A phenylalanine in a surface loop marked the binding site on the target, a bacterial DUF2155 domain-containing protein. Around its ring lay aromatic, aliphatic and polar side chains, and against them sat a three-helix minibinder of 65 residues.

Target sequence: MVHQVISVSFLASVLSACQERTEKPHDKLQPSTSHRTTKEKTVIVPPDVIRRWKAVRIAVIDKTRGTENIYVVPIGATFPVPSSALSITVEAFLPAFTMEGATITTSSNELVNPGAKVRISEHGSTVFQGWLFSKFPNTHAVTNPKYGFSLIGVVPASR

Starting binder: SAPVDPTDVTLAAPWVLHQSKGNEARFERLLDQVIEEEFGEASEEQQAEIRAFFRRLFRQYFIDQ

This is the structural model for those sequences.
């Protein structure tokens, strides 16, 4: 209670005091100020998942040009997006994404909650780092003003 | 309180949505668990913002169809 009394009146010089210390847009969370969480999770991809799935289909929406293009990106590979400065690295794929404490893995080899861990750079600077989920494409807490990225499919390996 | 990394929020939301199976009571229990386990050190204000975000997503995927 003491705080509100002090902040209201005492900083009377306060007047123009901009309360810039609370940067919380009401409709989405802001990126942390470079502070990385110490709660990194271990990703475990079972060998039979690696054997079954070879590539993912990623839609890249260029918001500036109003275009959408779909690329097949091999899992584990870095893919330069044609006619752009974008590069997509697909680090992992889980057909049935699940979280178990500090571990990220898959509950089966069936496509019940597909997720791909990707890193996307523009001119070598990261513009997206995280997971894309095909069944929940609009769950990103932070969006990029120039690009949208979606996991829209997966390519099985040859039988 | 520790700052919230949006990538942690983005990671947890699809999991909670999937596990809820579209059941609102189950969703709310899972949300409470995730807040406690993953965001328990966040401020009350940040926790409220995370809850609002998850609830908006739940409505989007399971109610406003």
């Amino acid at each position: 209670m003491v705080h509100q009394v002090i902040s209201v009146s005492f900083l009377a010089s306060v007047l123009s005091a901009c309360q810039e210390r609370t940067e919380k847009p009401h409709d989405k969370l802001q990126p942390s100020t470079s502070h990385r969480t110490t709660k990194e999770k271990t990703v475990i991809v079972p060998p039979d998942v690696i054997r079954r799935w070879k590539a993912v289909r990623i839609a890249v929406i260029d918001k500036t040009r109003g275009t959408e293009n779909i690329y097949v990106v091999p899992i584990g590979a870095t893919f330069p997006v044609p006619s752009s400065a974008l590069s997509i690295t697909v680090e992992a794929f889980l057909p049935a994404f699940t979280m178990e404490g500090a571990t990220i893995t898959t509950s089966s080899n069936e496509l019940v909650n597909p997720g791909a861990k990707v890193r996307i750079s523009e001119h070598g600077s990261t513009v997206f780092q995280g997971w894309l989920f095909s069944k929940f494409p609009n769950t990103h807490a932070v969006t990029n003003p120039k690009y949208g990225f979606s996991l829209i499919g997966v390519v099985p390996a040859s039988r | 309180s520790a700052p919230v990394d949006p990538t942690d929020v983005t990671l947890a939301a699809p999991w909670v949505l999937h596990q809820s199976k579209g059941n609102e009571a189950r969703f709310e229990r899972l949300l409470d668990q995730v807040i406690e386990e993953e965001f328990g050190e966040a401020s009350e204000e940040q926790q409220a913002e995370i809850r609002a975000f998850f609830r908006r997503l739940f409505r989007q995927y399971f109610i406003d169809q």

All structures and outcomes here were computed predictions, untested by experiment.

The loop phenylalanine, F136, met binder residues P14, L17 and H18 from helix 1 and Y61 from helix 3. Helix 1 also laid L11 and W15 against the target's strands, while helix 2 supplied a salt bridge. Each candidate was built from and compared with the template, the best design so far, beginning with the starting binder.

The first candidate was L11K/Q60W. L11 had nestled among target residues K41, F97, M99, I104 and W131, whereas Q60 in helix 3 only grazed target N138. The pair was predicted to bind much more weakly, and no reliable pose emerged. A positive charge in a hydrophobic pocket, beside another lysine, was the likeliest cause, although the tryptophan's effect could not be separated.

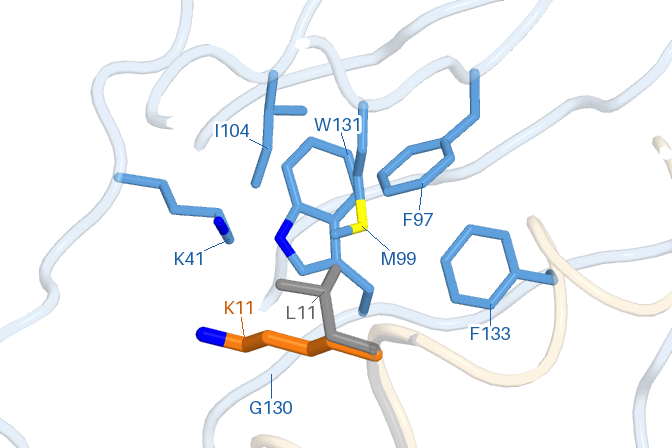
L11K laid onto the template's pose, with the old side chain gray, the new one orange and target residues, including K41, F97, M99 and W131, blue. Throughout, dashed lines are the polar contacts of just the one model drawn; the discussion ignores those that don't recur across predictions.

E37Q neutralized a helix 2 glutamate whose backbone had hydrogen-bonded to target K39. Predicted binding was essentially unchanged, and the template was kept. The binder shifted and Q37 held no lasting contact, suggesting that neither the charge nor that bond contributed much.

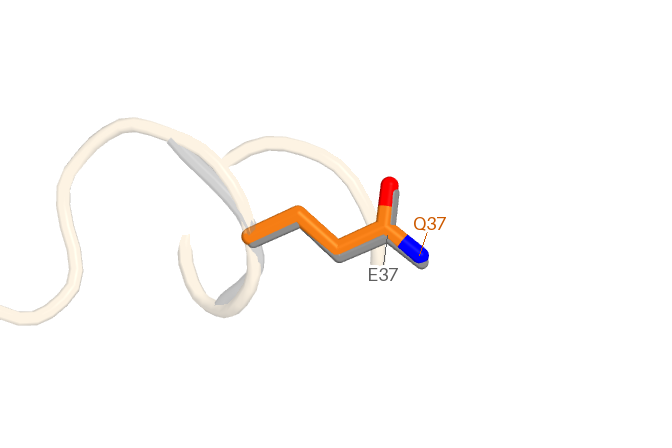
E37Q, with the old binder laid onto the new pose and no target residue near enough to draw.

In W15E, an acid replaced the indole that had rested on target F97, T98 and M99. This candidate was predicted to bind far more weakly. It could not be placed with confidence, probably because a short, charged side chain was a poor cover for this largely nonpolar strand.

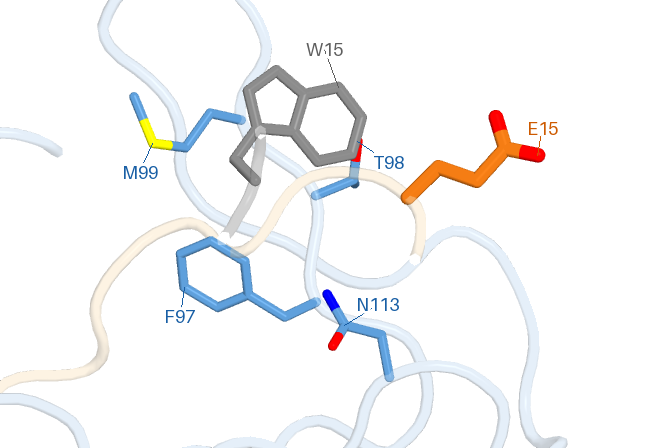
W15E laid onto the template's pose, beside target F97, T98, M99 and N113.

L57Y enlarged a helix 3 leucine that had leaned on target T139. The prediction was for weaker binding. The tyrosine kept that contact, reached target N138 and hydrogen-bonded to its backbone, but the pose moved. Accommodating the ring may have cost more than the new bond returned.

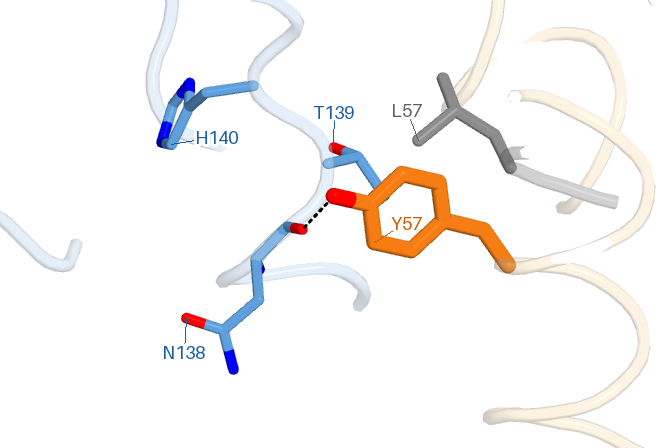
L57Y beside target N138, T139 and H140.

Farther along helix 3, F62T replaced a ring that had only brushed target F136. The candidate was predicted to bind more weakly. T62 made no steady contact, and in the altered pose binder T10 lost its hydrogen bond to the target A141 backbone and binder L11 left target M99, although binder A13 reached target T139. The ring apparently helped position the rest of the interface.

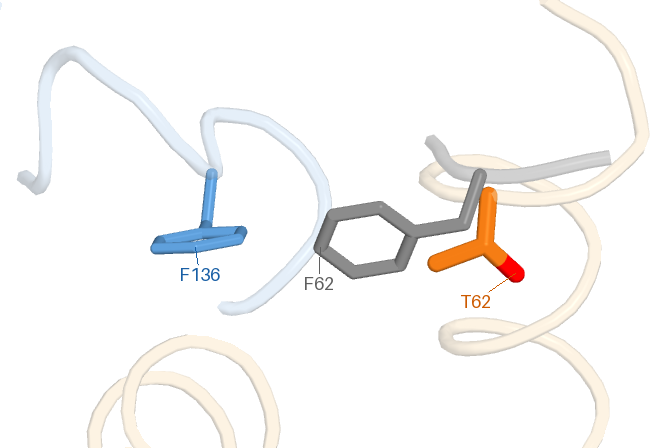
F62T beside target F136.

H18F/F54I changed a helix 1 histidine that had touched target N113 and F136, along with a helix 3 residue that had no regular target contact. The result was predicted to bind more tightly, and both substitutions entered the template. As the pose adjusted, F18 kept the histidine's partners and added target V112, while binder D8 met target T38. A less polar ring plausibly suited the valine and phenylalanine, but neither substitution was tested alone.

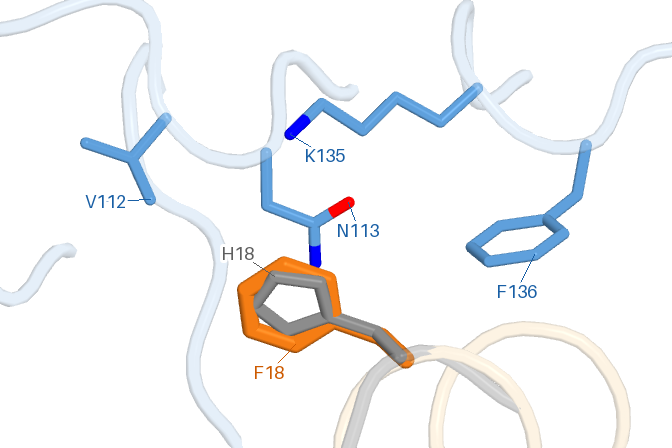
H18F, with the old binder laid onto the new pose, near target V112, N113, K135 and F136.

L17I exchanged the helix 1 leucine lying against target F136 for its isomer. Binding was predicted to be much weaker, with no dependable pose. Isoleucine's branch next to the backbone may have strained the helix or spoiled the fit to the ring, so hydrophobicity alone seemed insufficient.

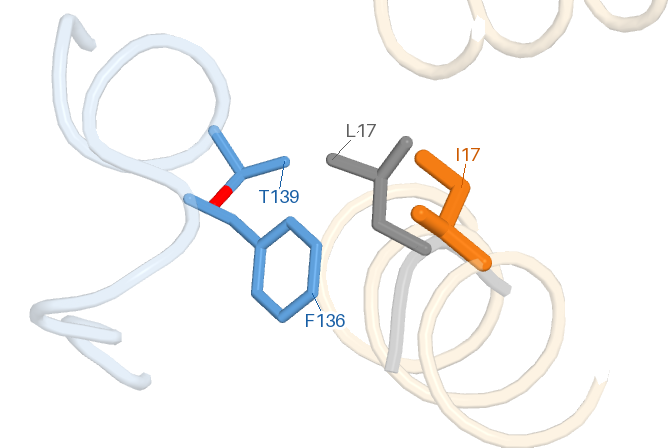
L17I beside target F136 and T139.

F62L put an aliphatic side chain in place of the ring, which in this template rested on target F136. The candidate was predicted to bind far more weakly. L62 lost that contact, the binder moved, and neighboring Y61 lost both its contact with target P137 and its hydrogen bond to the target N138 backbone. The phenylalanine had probably braced this end of helix 3.

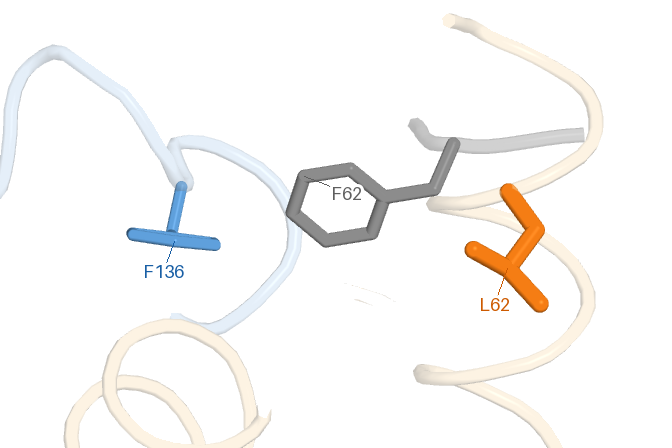
F62L beside target F136.

E38D/F62A shortened two side chains, the helix 2 glutamate paired with target K41 and the ring against target F136. Predicted binding weakened sharply. D38 preserved the salt bridge in a shifted pose, whereas A62 no longer held the target. The other substitutions at position 62 pointed to the missing ring, without clearing the shorter acid of a share.

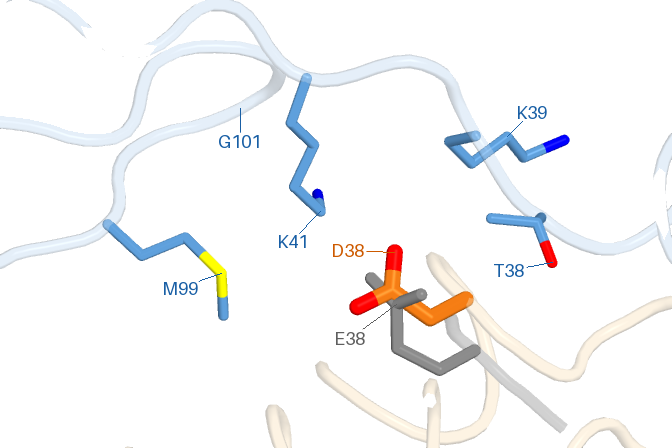
E38D among target T38, K39, K41, M99 and G101.

With L17Q, an amide replaced the leucine beside target F136. This variant was predicted to bind much more weakly, and its placement was uncertain. Glutamine, generally comfortable in helices, was probably too polar here. Taken with L17I, it suggested a need for both leucine's shape and its nonpolar surface.

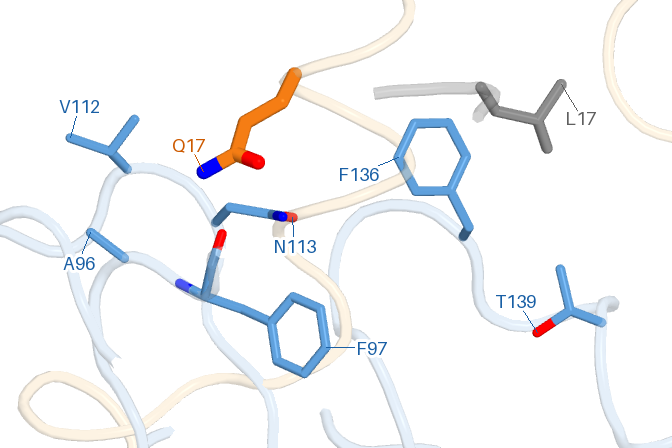
L17Q laid onto the template's pose, with target residues including F97, N113, F136 and T139.

P3K/E38T altered a proline in the binder's opening loop, which had touched target A17, and the glutamate bridged to target K41. Together they were predicted to bind more weakly. K3 lay against target E20 and R21, close to the arginine's like charge, and the new threonine found no steady partner. The pose moved, and binder W15 left target F97. Either repulsion or the lost salt bridge could have been responsible.

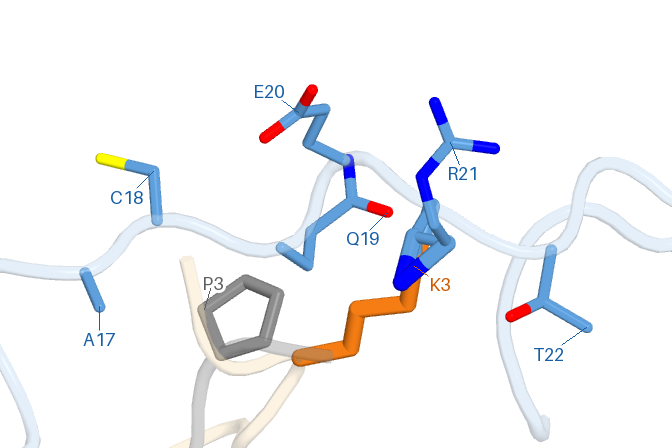
P3K beside the target stretch from A17 to T22.

F62M offered target F136 a flexible thioether in place of the ring it had touched. Much weaker binding was predicted. M62 still reached F136, though the binder shifted and its D8 lost target T38. The contacts did not explain so large a drop, but every replacement at position 62 was consistent with a need for a rigid aromatic ring.

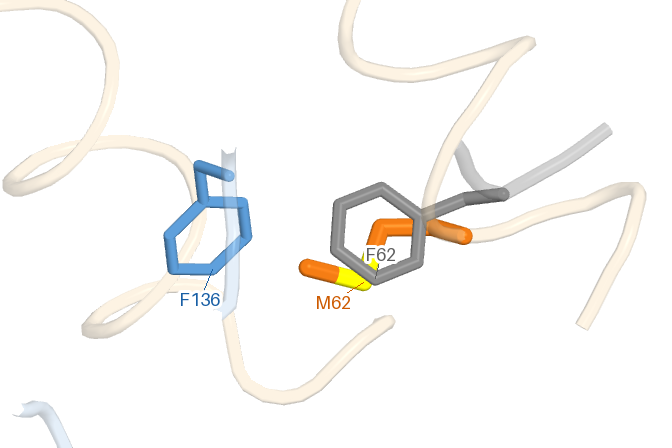
F62M beside target F136.

F18M/Y61I replaced two binder aromatics. F18 had covered target V112, N113 and F136, while Y61 had met target F136 and P137 and hydrogen-bonded to the N138 backbone. The candidate was predicted to bind far more weakly and yielded no trustworthy pose. Removing two rings from around F136, along with the tyrosine hydroxyl, likely undermined the site, though each substitution's share was unknown.

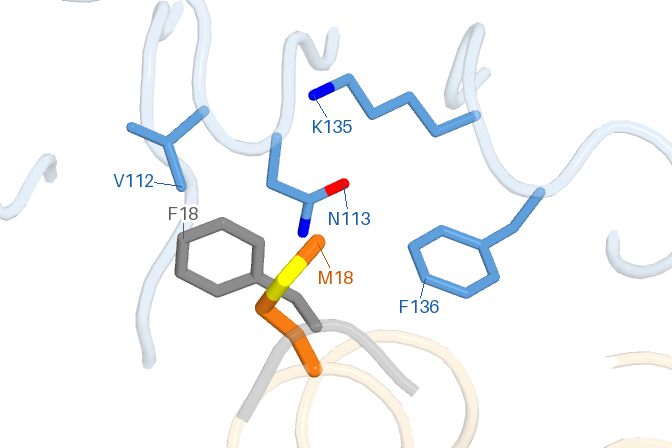
F18M near target V112, N113, K135 and F136.

In P3V/L57Q, the outgoing proline had touched target A17 and the leucine target T139. Predicted binding was weaker than the template's. In a shifted pose, V3 had no stable partner, while Q57 kept T139 and hydrogen-bonded to the target N138 backbone. As with L57Y, that bond came with no net gain, hinting that leucine fitted better, although the valine may also have contributed.

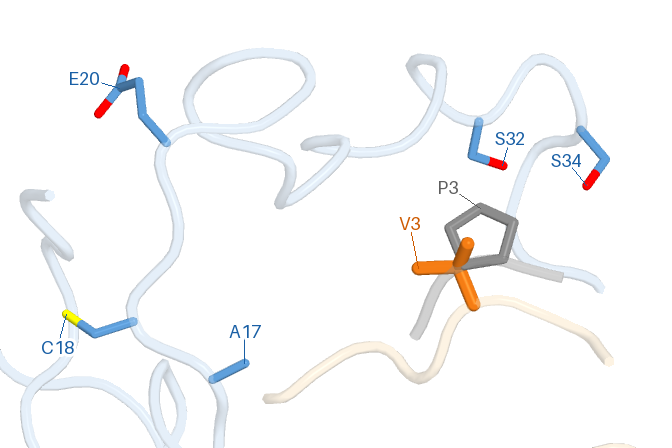
P3V near target A17, C18, E20, S32 and S34.

W15F trimmed the tryptophan, which in this template lay on target F97, T98 and M99 and hydrogen-bonded to the M99 backbone. The candidate was predicted to bind more weakly. The pose changed, and F15 retained T98 and M99 but lost F97 and the hydrogen bond. A smaller ring seemed to do part of the indole's work, which glutamate could not.

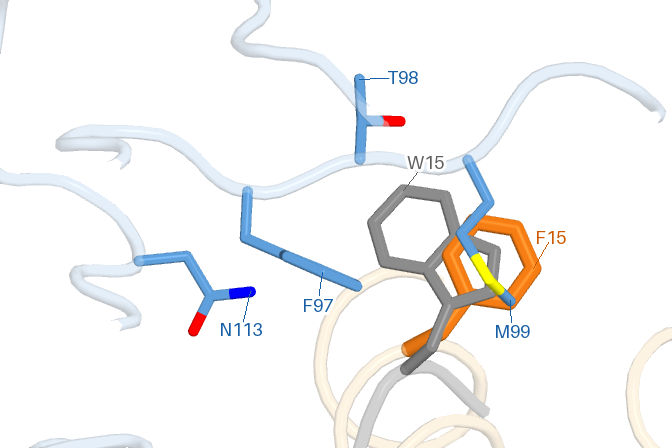
W15F beside target F97, T98, M99 and N113.

A2P changed an alanine in the binder's opening loop that had no persistent target contact. This design was predicted to bind more tightly and became the template. P2 made no steady contact either, so the interface offered no explanation, though proline may have stiffened the loop.

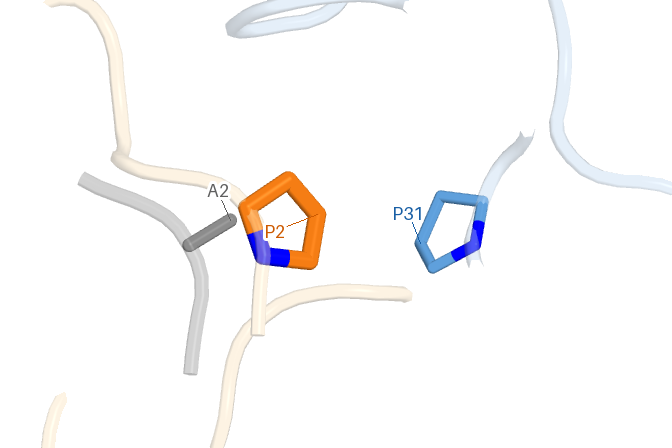
A2P near target P31.

P14N replaced the helix 1 proline that had sat against target F133, F136 and T139. Tighter binding was predicted, and the substitution was carried forward. N14 touched target F97 and F133 and hydrogen-bonded to target N113. As the binder resettled, its W15 left F97, but its T10 gained contacts with F133 and T139 and a hydrogen bond to the T139 backbone. The small amide probably helped by finding a polar partner while letting the helix seat differently.

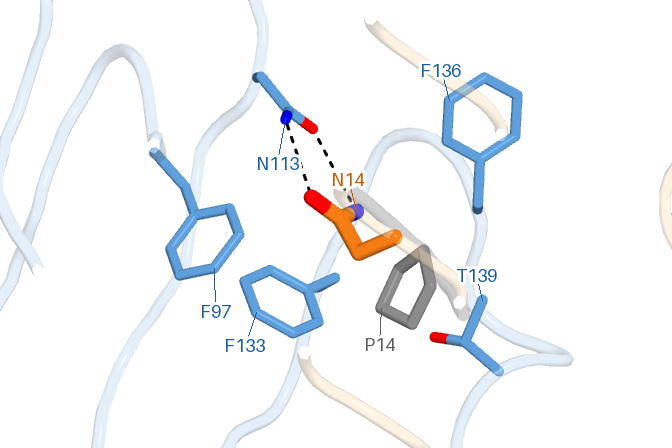
P14N among target F97, N113, F133, F136 and T139.

N14F put a ring in place of that asparagine, between target F97, F133 and N113. The candidate was predicted to bind much more weakly. F14 touched all three and target F136, but the hydrogen bond was gone. In the shifted pose binder W15 regained F97, while binder T10, A13 and F18 lost target F133, T139 and V112, respectively. Bulkier than proline or asparagine, the ring probably wedged its neighbors away.

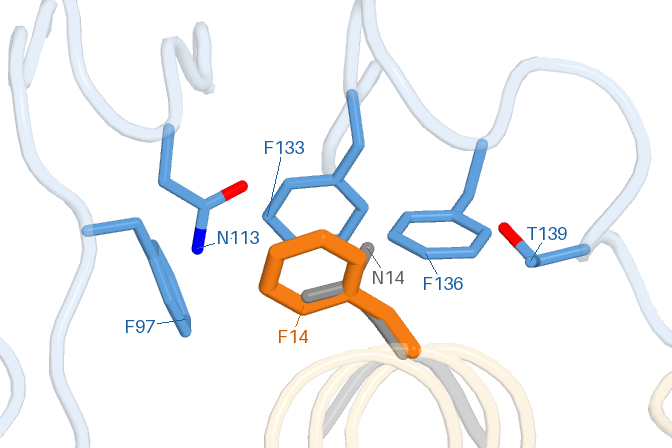
N14F, with the old binder laid onto the new pose, among target F97, N113, F133, F136 and T139.

The best design overall was A2P/P14N/H18F/F54I. It was predicted to bind far more tightly than the starting binder, with a confidently modelled interface.

Final binder: SPPVDPTDVTLAANWVLFQSKGNEARFERLLDQVIEEEFGEASEEQQAEIRAFIRRLFRQYFIDQ

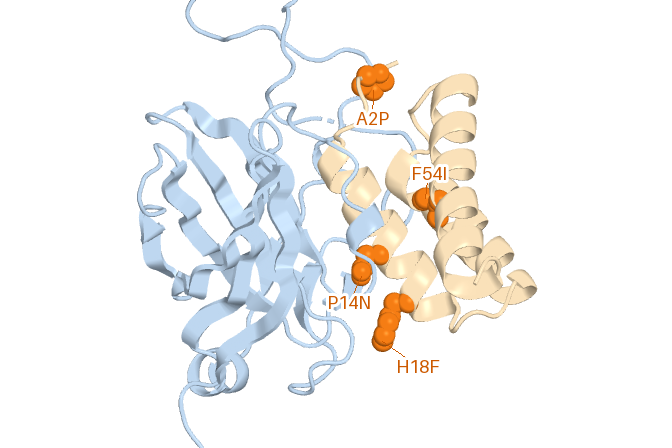
The final complex, with the target pale blue, the binder pale orange and the substituted side chains as orange spheres.

The predictions favored a binder that covered two hydrophobic patches. On the target's strands, they favored L11 in the pocket around F97, M99, I104 and W131, and a full tryptophan at position 15 over T98 and M99. Around target F136, they favored leucine at binder position 17 and phenylalanine at 62, with aromatic rings at 18 and 61 supported only by paired substitutions. Between the patches, position 14 did best with a small amide able to reach target N113.

The preferred design also held hydrogen bonds from binder T10 and Y61 to the target backbone, leucine at 57 and an acid at 38 facing target K41, while proline at 2 helped without a steady contact. The predictions disfavored charge on the hydrophobic patches, bulk at position 14, and seemingly conservative swaps at 17 and 62. Extra contacts at one position, as with L57Y and N14F, were no assurance of tighter predicted binding for the whole.